The target was a glutathione S-transferase domain protein from Hyphomicrobiales.

Target sequence: MKRARLRSSFGASEAAEFSSLVPYIVYKICSADEWRTAEERGEFDGNPDDERDGFVHLSNADQVEGTLEKHFAGRKDLVLIGFDADALPSLRWEPSRRGEMFPHHYGSLPLAAVFSVEPITAPDDGEAAEEA

Starting minibinder sequence: RELILGRYLPFASPGTVRNRFDLILMRARRFIRFYRRVHGIPVEDSPEMYRVENQSPELVEALREFLREILRQIRTVPEEAKDDIIDQLLEAL

Computed backbone of the complex, before any changes:
Amino acid sequence: MKRARLRSSFGASEAAEFSSLVPYIVYKICSADEWRTAEERGEFDGNPDDERDGFVHLSNADQVEGTLEKHFAGRKDLVLIGFDADALPSLRWEPSRRGEMFPHHYGSLPLAAVFSVEPITAPDDGEAAEEA
Amino acid sequence: RELILGRYLPFASPGTVRNRFDLILMRARRFIRFYRRVHGIPVEDSPEMYRVENQSPELVEALREFLREILRQIRTVPEEAKDDIIDQLLEAL
């Protein structure tokens, strides 16, 4: 695989440094309308849950599906926004109530840190989600 | 000039597309410095150092692979579009 060949041309510490050059991406799910508002303002302030908790809830890539199922079922017109973790000044990985580590950002998310934006589909409400 | 990357980011304004392009470009510059340091090639503090014509063919090949790795993380960019986006990034160096 080409990625493996490029890494294997370096010593171990150099391979680790190379890996740090590739952005690590953390994700926010929001409505297209919330995203449009954030684009106009230049930053994403968070949703009501984020405001209540005092930080913006984010997801690692492998946590996105679970977040959609738990918190966004039946919702439409959603976008998935990827942020370069290195461009987020107040990012921490903190445990949930069940111990799984989630990225949290203490402060608004700057649009300058946005790496990707794509439409995303949540499962339908409980009945449809169980069949999918 | 229109950024090809923007064709694959359907919810992004032109300004947001530019910011993303610039983030990737910054990483390309960091890669050039890393590659040069590792291979004993001088690293200078001039903008001209980053120009693709000032890089060895081996560095350019490695840089294209690195940029392809970054673009793989943008789910909406198909494989067949990556070389064109990379060409724009190289031109912007």

All structures and outcomes described here were computed, and none was measured in the laboratory.

The first candidate carried N19I+L23R in the binder's second helix, where Asn19 grazed target Leu111 and Ala112, and Leu23 grazed target Ala112, Ala113 and Val114. The pair was predicted to strengthen binding greatly and became the working design. The binder shifted, Ile19 brushed target Phe115, and Arg23 formed a salt bridge with target Asp84. Added hydrophobicity, charge pairing or the new placement could each have contributed.

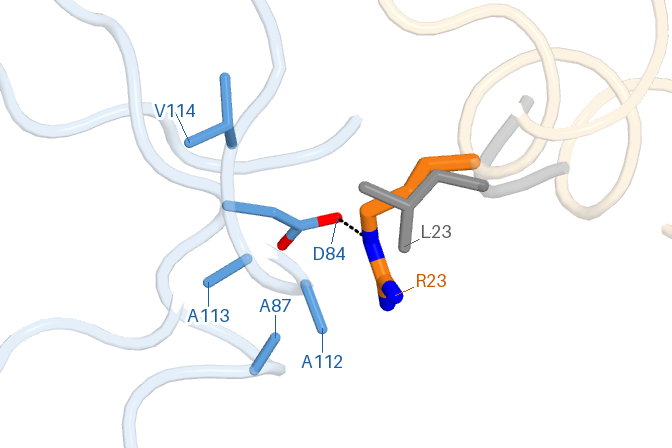
L23R is shown with target Asp84, Ala112 and Val114, with the old side chain gray, the new one orange and target residues blue. Throughout, dashed lines are the polar contacts of just the one model drawn; some don't hold up in repeat predictions, and the text doesn't count them.

G15R+V38R+E69R+T76G came next. Gly15 had skimmed target Pro119, Val38 had rested on target Phe10 and Glu14, Glu69 had paired with target Arg7, and Thr76 had hydrogen-bonded to target Glu118. The combination was computed to be highly unfavorable. Arg38 reached target Glu17, but Arg15 and Gly76 made no lasting contact and Arg69 lost the ion pair. One new salt bridge apparently could not offset the losses.

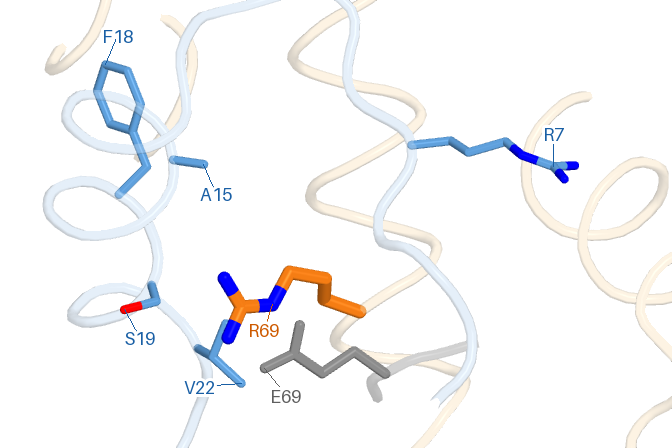
E69R is shown with target Arg7, Ser19 and Val22.

R27Y+R37V+Q73I+R75W replaced polar binder residues. Arg27 had paired with target Asp84 and Asp86, Arg37 with target Glu17, and loop residue Arg75 with target Glu65, while Gln73 had hydrogen-bonded to the target backbone at Pro23 and Ile25. Affinity was expected to fall sharply. No reliable binding arrangement emerged, so stripping charged partners from an acidic surface was only a possible explanation.

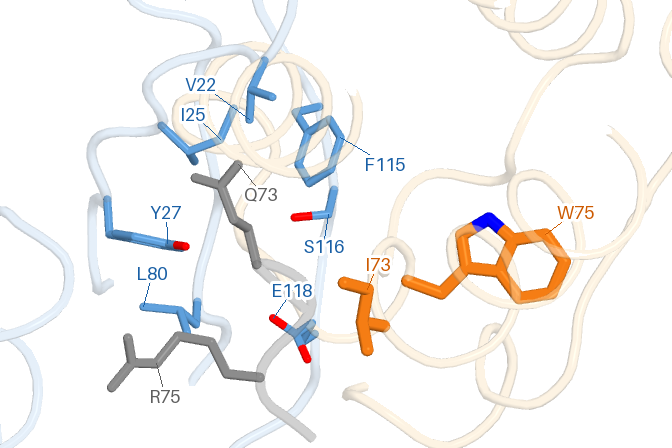
R75W and Q73I are overlaid on the earlier pose, near target Ile25, Tyr27 and Glu118.

In F31A+F66R+E69D+T76R, the substitutions fell on Phe31 and Phe66, which both lay against target Phe18 and Leu21, and on the binder's partners for target Arg7 and Glu118. This candidate was predicted to weaken binding severely. Its placement was uncertain, but exchanging aromatic rings for a methyl group and a charge plausibly left the hydrophobic patch poorly covered.

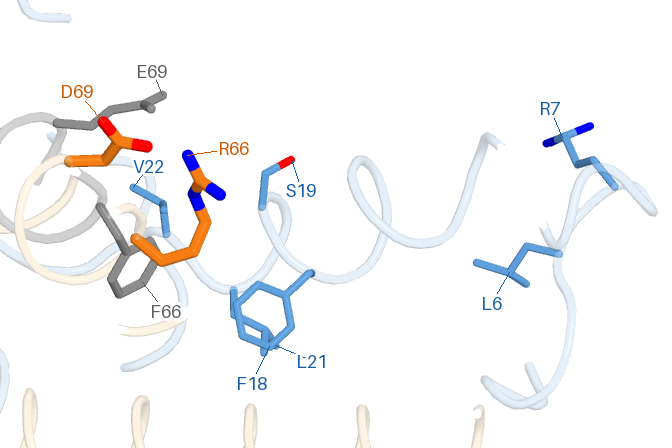
F66R and E69D are shown with target Arg7, Phe18, Leu21 and Val22.

A62W+Q73R+I74H+R75V altered the third helix and the following loop. Ala62 had just reached target Leu6, Gln73 had bonded to the target backbone, Ile74 had contacted target Phe115, and Arg75 had lain along target Tyr27 and Leu80. The set was computed to be strongly unfavorable. The complex could not be modelled with confidence, leaving the cause unresolved.

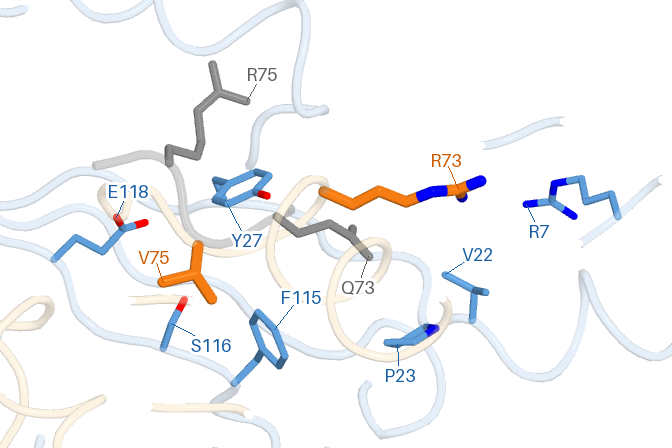
Q73R and R75V are overlaid on the earlier pose, near target Pro23, Tyr27 and Glu118.

F34W+F66N changed Phe34, which spanned target Phe10, Glu14, Glu17, Phe18 and Leu21, and Phe66, which covered target Phe18, Leu21 and Val22. A large reduction in affinity was expected. The binder moved, Trp34 no longer packed against target Phe10 or Glu14, and Asn66 scarcely met the surface. The larger ring probably fitted less well, and the small amide was a poor match for nonpolar neighbors.

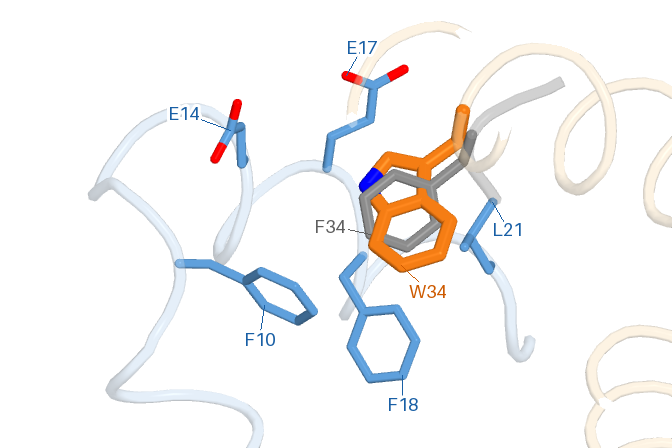
F34W is shown with target Phe10, Glu14, Phe18 and Leu21.

R27D+R37A+Q73L+R75K revisited the binder's salt bridges to target Asp84, Asp86, Glu17 and Glu65, along with the backbone hydrogen bonds of Gln73. Binding was predicted to weaken greatly. Those interactions disappeared, although Leu73 settled on target Phe115 and Lys75 on target Glu118. Placing Asp27 where an arginine had served acidic residues was a likely liability.

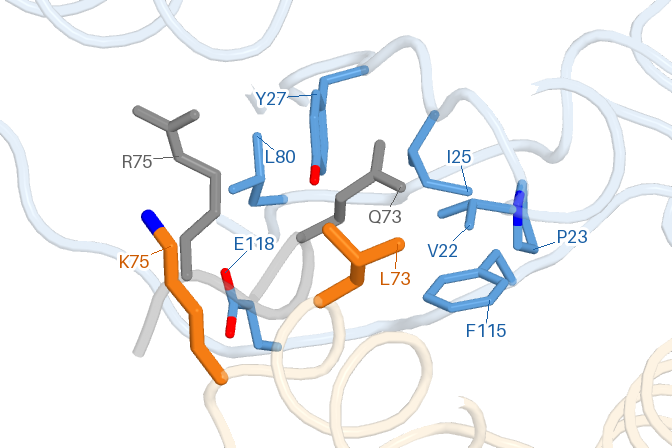
Q73L and R75K are shown with target Ile25, Tyr27, Phe115 and Glu118.

Another candidate combined R20Q+F34Y+E69K+R75V. Arg20 had hydrogen-bonded to the target backbone at Leu111, Ala112 and Phe115, Phe34 had covered the patch around target Phe18, and Glu69 and Arg75 had paired with target Arg7 and Glu65. The result was computed to be unfavorable. Gln20 stayed against target Phe115, but both salt bridges vanished and Tyr34, like tryptophan, lost its packing with target Phe10 and Glu14. Any of these losses could have mattered.

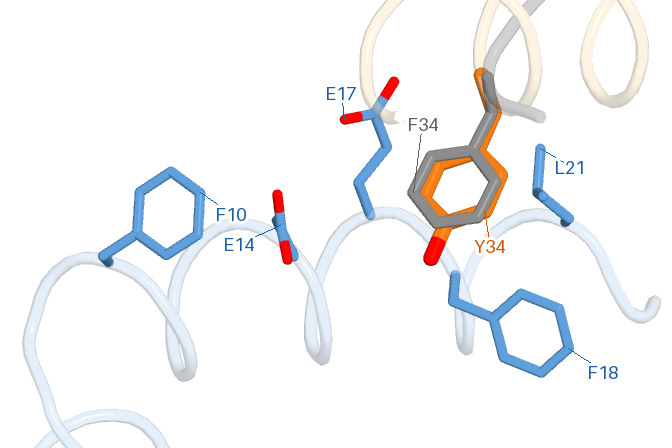
F34Y is shown with target Phe10, Glu14, Glu17 and Leu21.

P14G+R20E+Q73E+V77A changed Pro14 and Val77, lightly in contact with target Pro119 and Glu118 respectively, and the backbone-binding residues Arg20 and Gln73. These substitutions were expected to reduce affinity substantially. Gly14 and Ala77 lost contact, Glu20 kept packing without hydrogen bonds, and Glu73 bonded to target Tyr27. Added negative charge may have suited this acidic target poorly, since carboxylates cannot donate hydrogen bonds to backbone carbonyls.

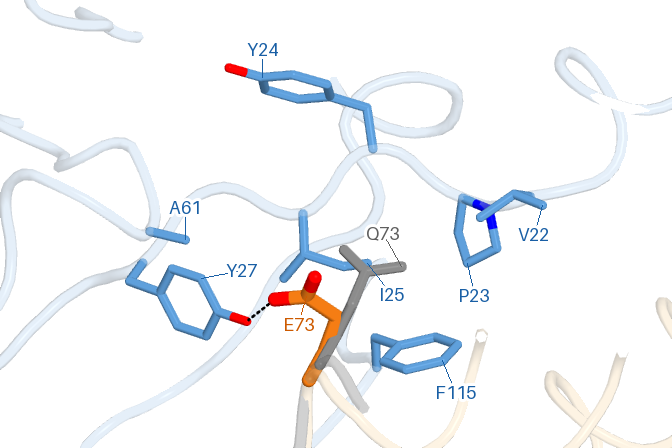
Q73E is shown with target Pro23, Ile25 and Tyr27.

R18L+R27P+F31R+F66L replaced Arg18, paired with target Glu39, Arg27, paired with target Asp84 and Asp86, and the phenylalanines over target Phe18 and Leu21. The outcome was computed to be very unfavorable. Leu18 packed against target Val117 and Leu66 retained some hydrophobic contact, but the salt bridges were gone and Arg31 no longer covered target Phe18. Proline may also have distorted the second helix.

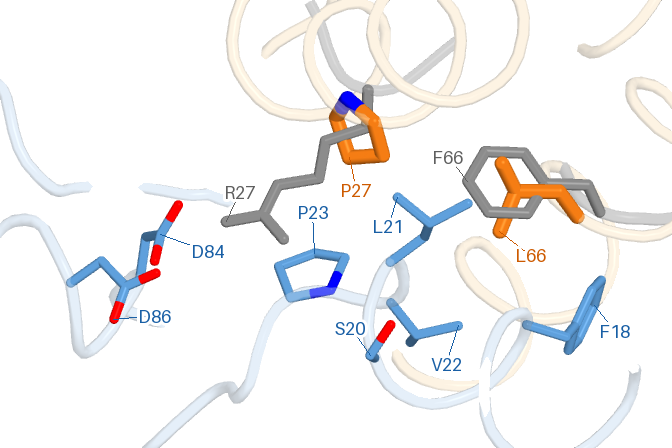
R27P and F66L are shown with target Phe18, Leu21, Asp84 and Asp86.

R20N+E69Q put amides in place of Arg20, which ran along the target backbone from Leu111 to Phe115, and Glu69, the partner of target Arg7. Affinity was expected to remain about the same, and the working design was kept. Asn20 hydrogen-bonded to the backbone of target Val114, and Gln69 to target Arg7. Neither charge seemed essential when a polar contact remained.

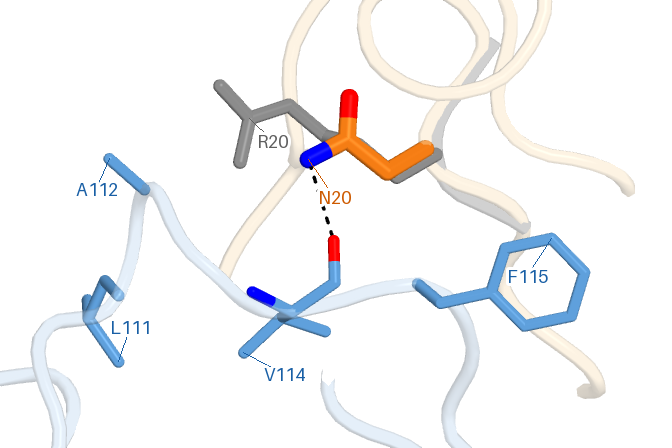
R20N is shown with target Leu111, Ala112, Val114 and Phe115.

P10A+R20A+E69D+T76S involved the same two positions, together with Pro10, which had no stable target contact, and Thr76, bonded to target Glu118. This candidate was predicted to strengthen binding and became the working design. In a shifted arrangement, Ala10 made a backbone hydrogen bond with target Val117, Ala20 rested on target Phe115, Asp69 paired with target Arg3, and Ser76 preserved the bonds to target Glu118. Shortening residue 20 may have let the binder settle differently, although its effect was not isolated.

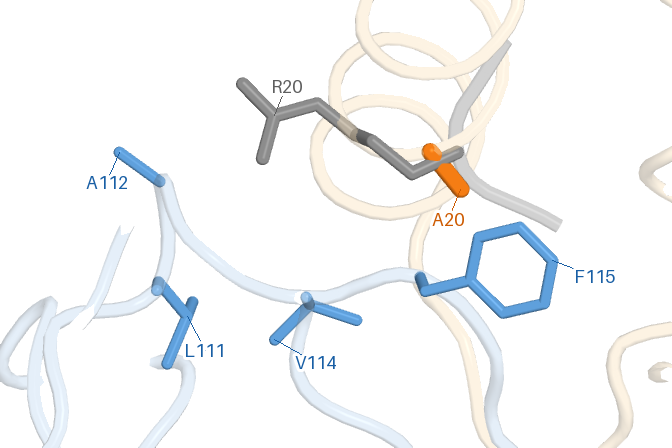
R20A is shown with target Ala112, Val114 and Phe115.

R23W+E61L+A62F+I70W was built on this new background. Arg23 had paired with target Asp84, Glu61 had no steady partner, Ala62 had grazed target Leu6, and Ile70 had sat on target Pro23 and Phe115. A marked weakening of binding was predicted. Trp23 reached target Ala87 but lost the salt bridge, while Phe62 and Trp70 packed where their predecessors had lain. The large rings may have disturbed the fit, as binder Arg30 also lost its pairing with target Asp86.

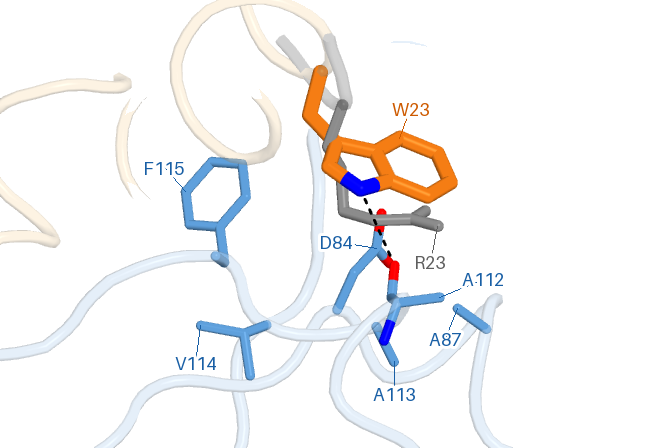
R23W is shown with target Asp84, Ala87 and Ala112.

E61L+R75Q changed the noncontacting Glu61 and Arg75, which by then held target Glu118 only through its backbone. The pair was computed to be essentially neutral and was not adopted. Leu61 stayed clear of the target and Gln75 retained the backbone hydrogen bond, suggesting that neither original side chain mattered much in this arrangement.

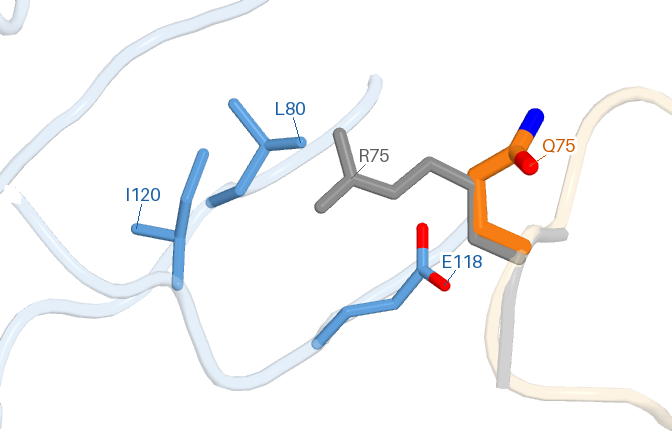
R75Q is shown with target Leu80, Glu118 and Ile120.

A10P+R23L+D69E+S76T restored starting residues at positions that contacted target Val117, Asp84, Arg3 and Glu118, respectively. Little change in affinity was expected, and the working design stood. Pro10 and Thr76 lost hydrogen bonds and Leu23 lost the salt bridge, while Glu69 paired with target Arg7 and binder Arg75 with target Glu118. Because this candidate differed from the start only by N19I+R20A, those substitutions together appeared sufficient for the predicted gain.

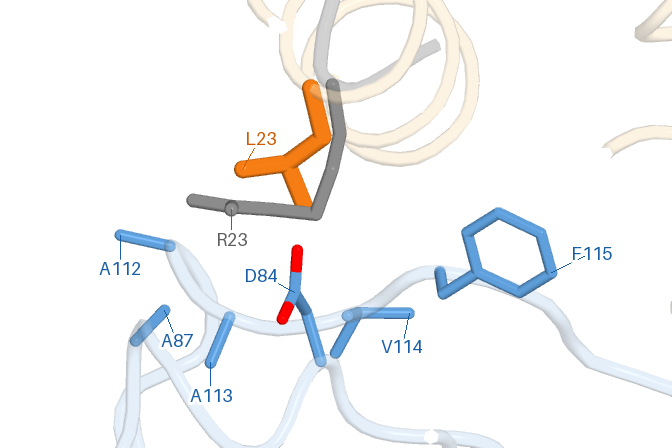
R23L is shown with target Asp84, Ala113 and Val114.

In A12L+R30Y+F31I+D69L, Ala12 had touched target Val117, Arg30 and Asp69 had paired with target Asp86 and Arg3, and Phe31 had covered target Leu6, Phe18 and Leu21. The substitutions were predicted to weaken binding. Leu12 extended to target Trp35 and Tyr30 hydrogen-bonded to target Glu17, but both salt bridges were lost and Ile31 fell short of target Leu6. The new contacts apparently did not compensate.

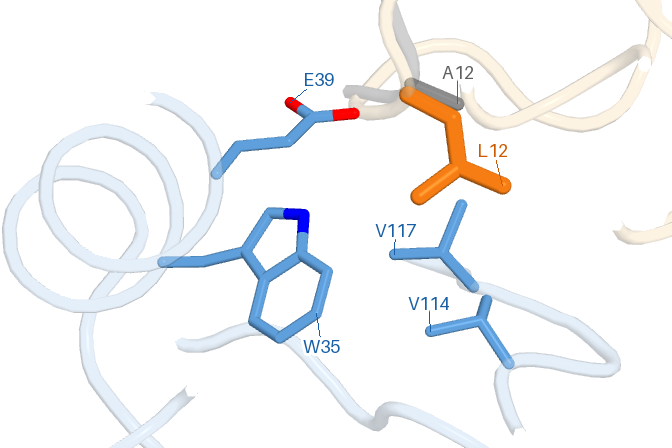
A12L is shown with target Trp35, Val114 and Val117.

A12Y+I19K+I24M+F34Y changed nonpolar binder residues: Ala12 on target Val117, Ile19 on target Leu111 and Ala112, Ile24 on target Phe115, and Phe34 on the patch around target Phe18. This set was expected to reduce affinity greatly. Tyr12 gained hydrogen bonds to the target backbone and Met24 kept its contact, but Lys19 made only glancing contact and Tyr34 again missed target Phe10. Weaker hydrophobic packing at positions 19 and 34 was a plausible cause.

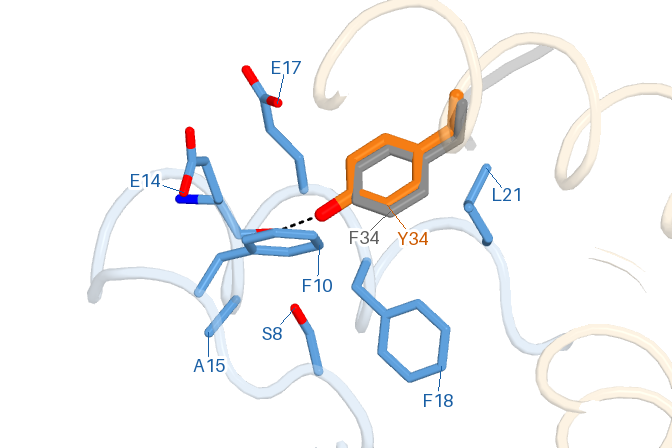
F34Y is shown with target Phe10, Glu14, Phe18 and Leu21.

R23Y+M26L+F31Y+F66A altered Arg23 and Met26, respectively paired with and grazing target Asp84, and Phe31 and Phe66, which flanked target Leu21. The combination was computed to be strongly unfavorable. Tyr23 hydrogen-bonded to target Asp84, but Tyr31 lost target Leu6, and neither Leu26 nor Ala66 held a contact. As with earlier replacements of these phenylalanines, reduced coverage of the hydrophobic patch probably contributed.

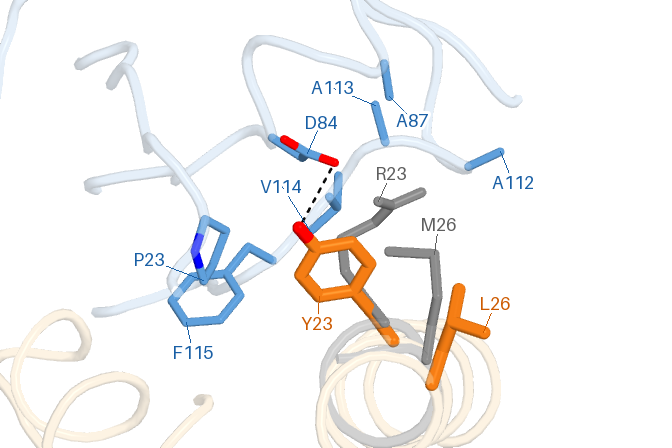
R23Y and M26L are shown with target Pro23, Asp84 and Ala112.

I70V+Q73L modified neighbors on the third helix. Both had contacted target Phe115, with Ile70 also resting on target Pro23 and Gln73 bonding to its backbone. Binding was predicted to be largely unchanged, and the pair was not carried forward. Val70 and Leu73 each packed against both target residues, so nonpolar contact may have made up for the lost hydrogen bond.

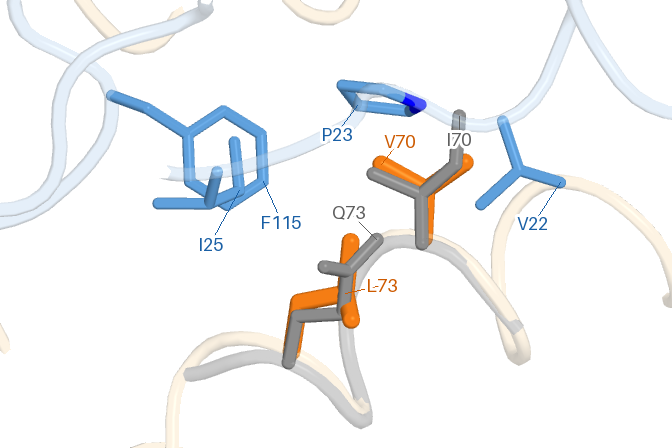
Q73L and I70V are shown with target Pro23 and Phe115.

The best design overall therefore carried P10A+N19I+R20A+L23R+E69D+T76S. It had a confidently modelled interface and was predicted to bind far more strongly than the starting minibinder.

Final sequence: RELILGRYLAFASPGTVRIAFDRILMRARRFIRFYRRVHGIPVEDSPEMYRVENQSPELVEALREFLRDILRQIRSVPEEAKDDIIDQLLEAL

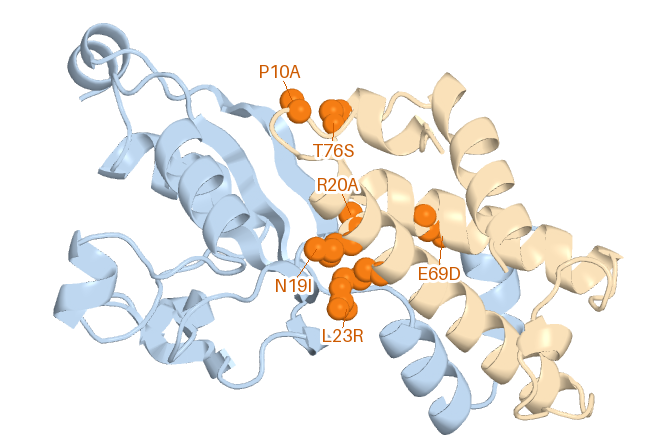
The final complex is shown with the target in pale blue, the binder in pale orange and the side chains that differ from the start as orange spheres.

The predictions favored phenylalanine at binder positions 31, 34 and 66, covering the hydrophobic patch around target Phe18 and Leu21. They also favored Arg27 against target Asp84 and Asp86. Every candidate that replaced one of these residues fared worse, although always with other substitutions present. Binder Arg30 and Arg37 supplied further pairing with target Asp86 and Glu17, and the loop around binder Phe11 and Ser13 met target Trp35 and Glu39.

Along target Leu111 to Phe115, the models favored a hydrophobic isoleucine at binder position 19 together with a small alanine at 20, and modest aliphatic side chains suited position 70. Other binder sites were more permissive, accepting arginine or leucine at 23, an acid or glutamine at 69, glutamine or leucine at 73, arginine or glutamine at 75, and serine or threonine at 76. The changes to avoid, on these predictions, were shrinking, enlarging or adding polarity to the central phenylalanines, reversing charges that complemented the target, and crowding the interface with several large rings at once.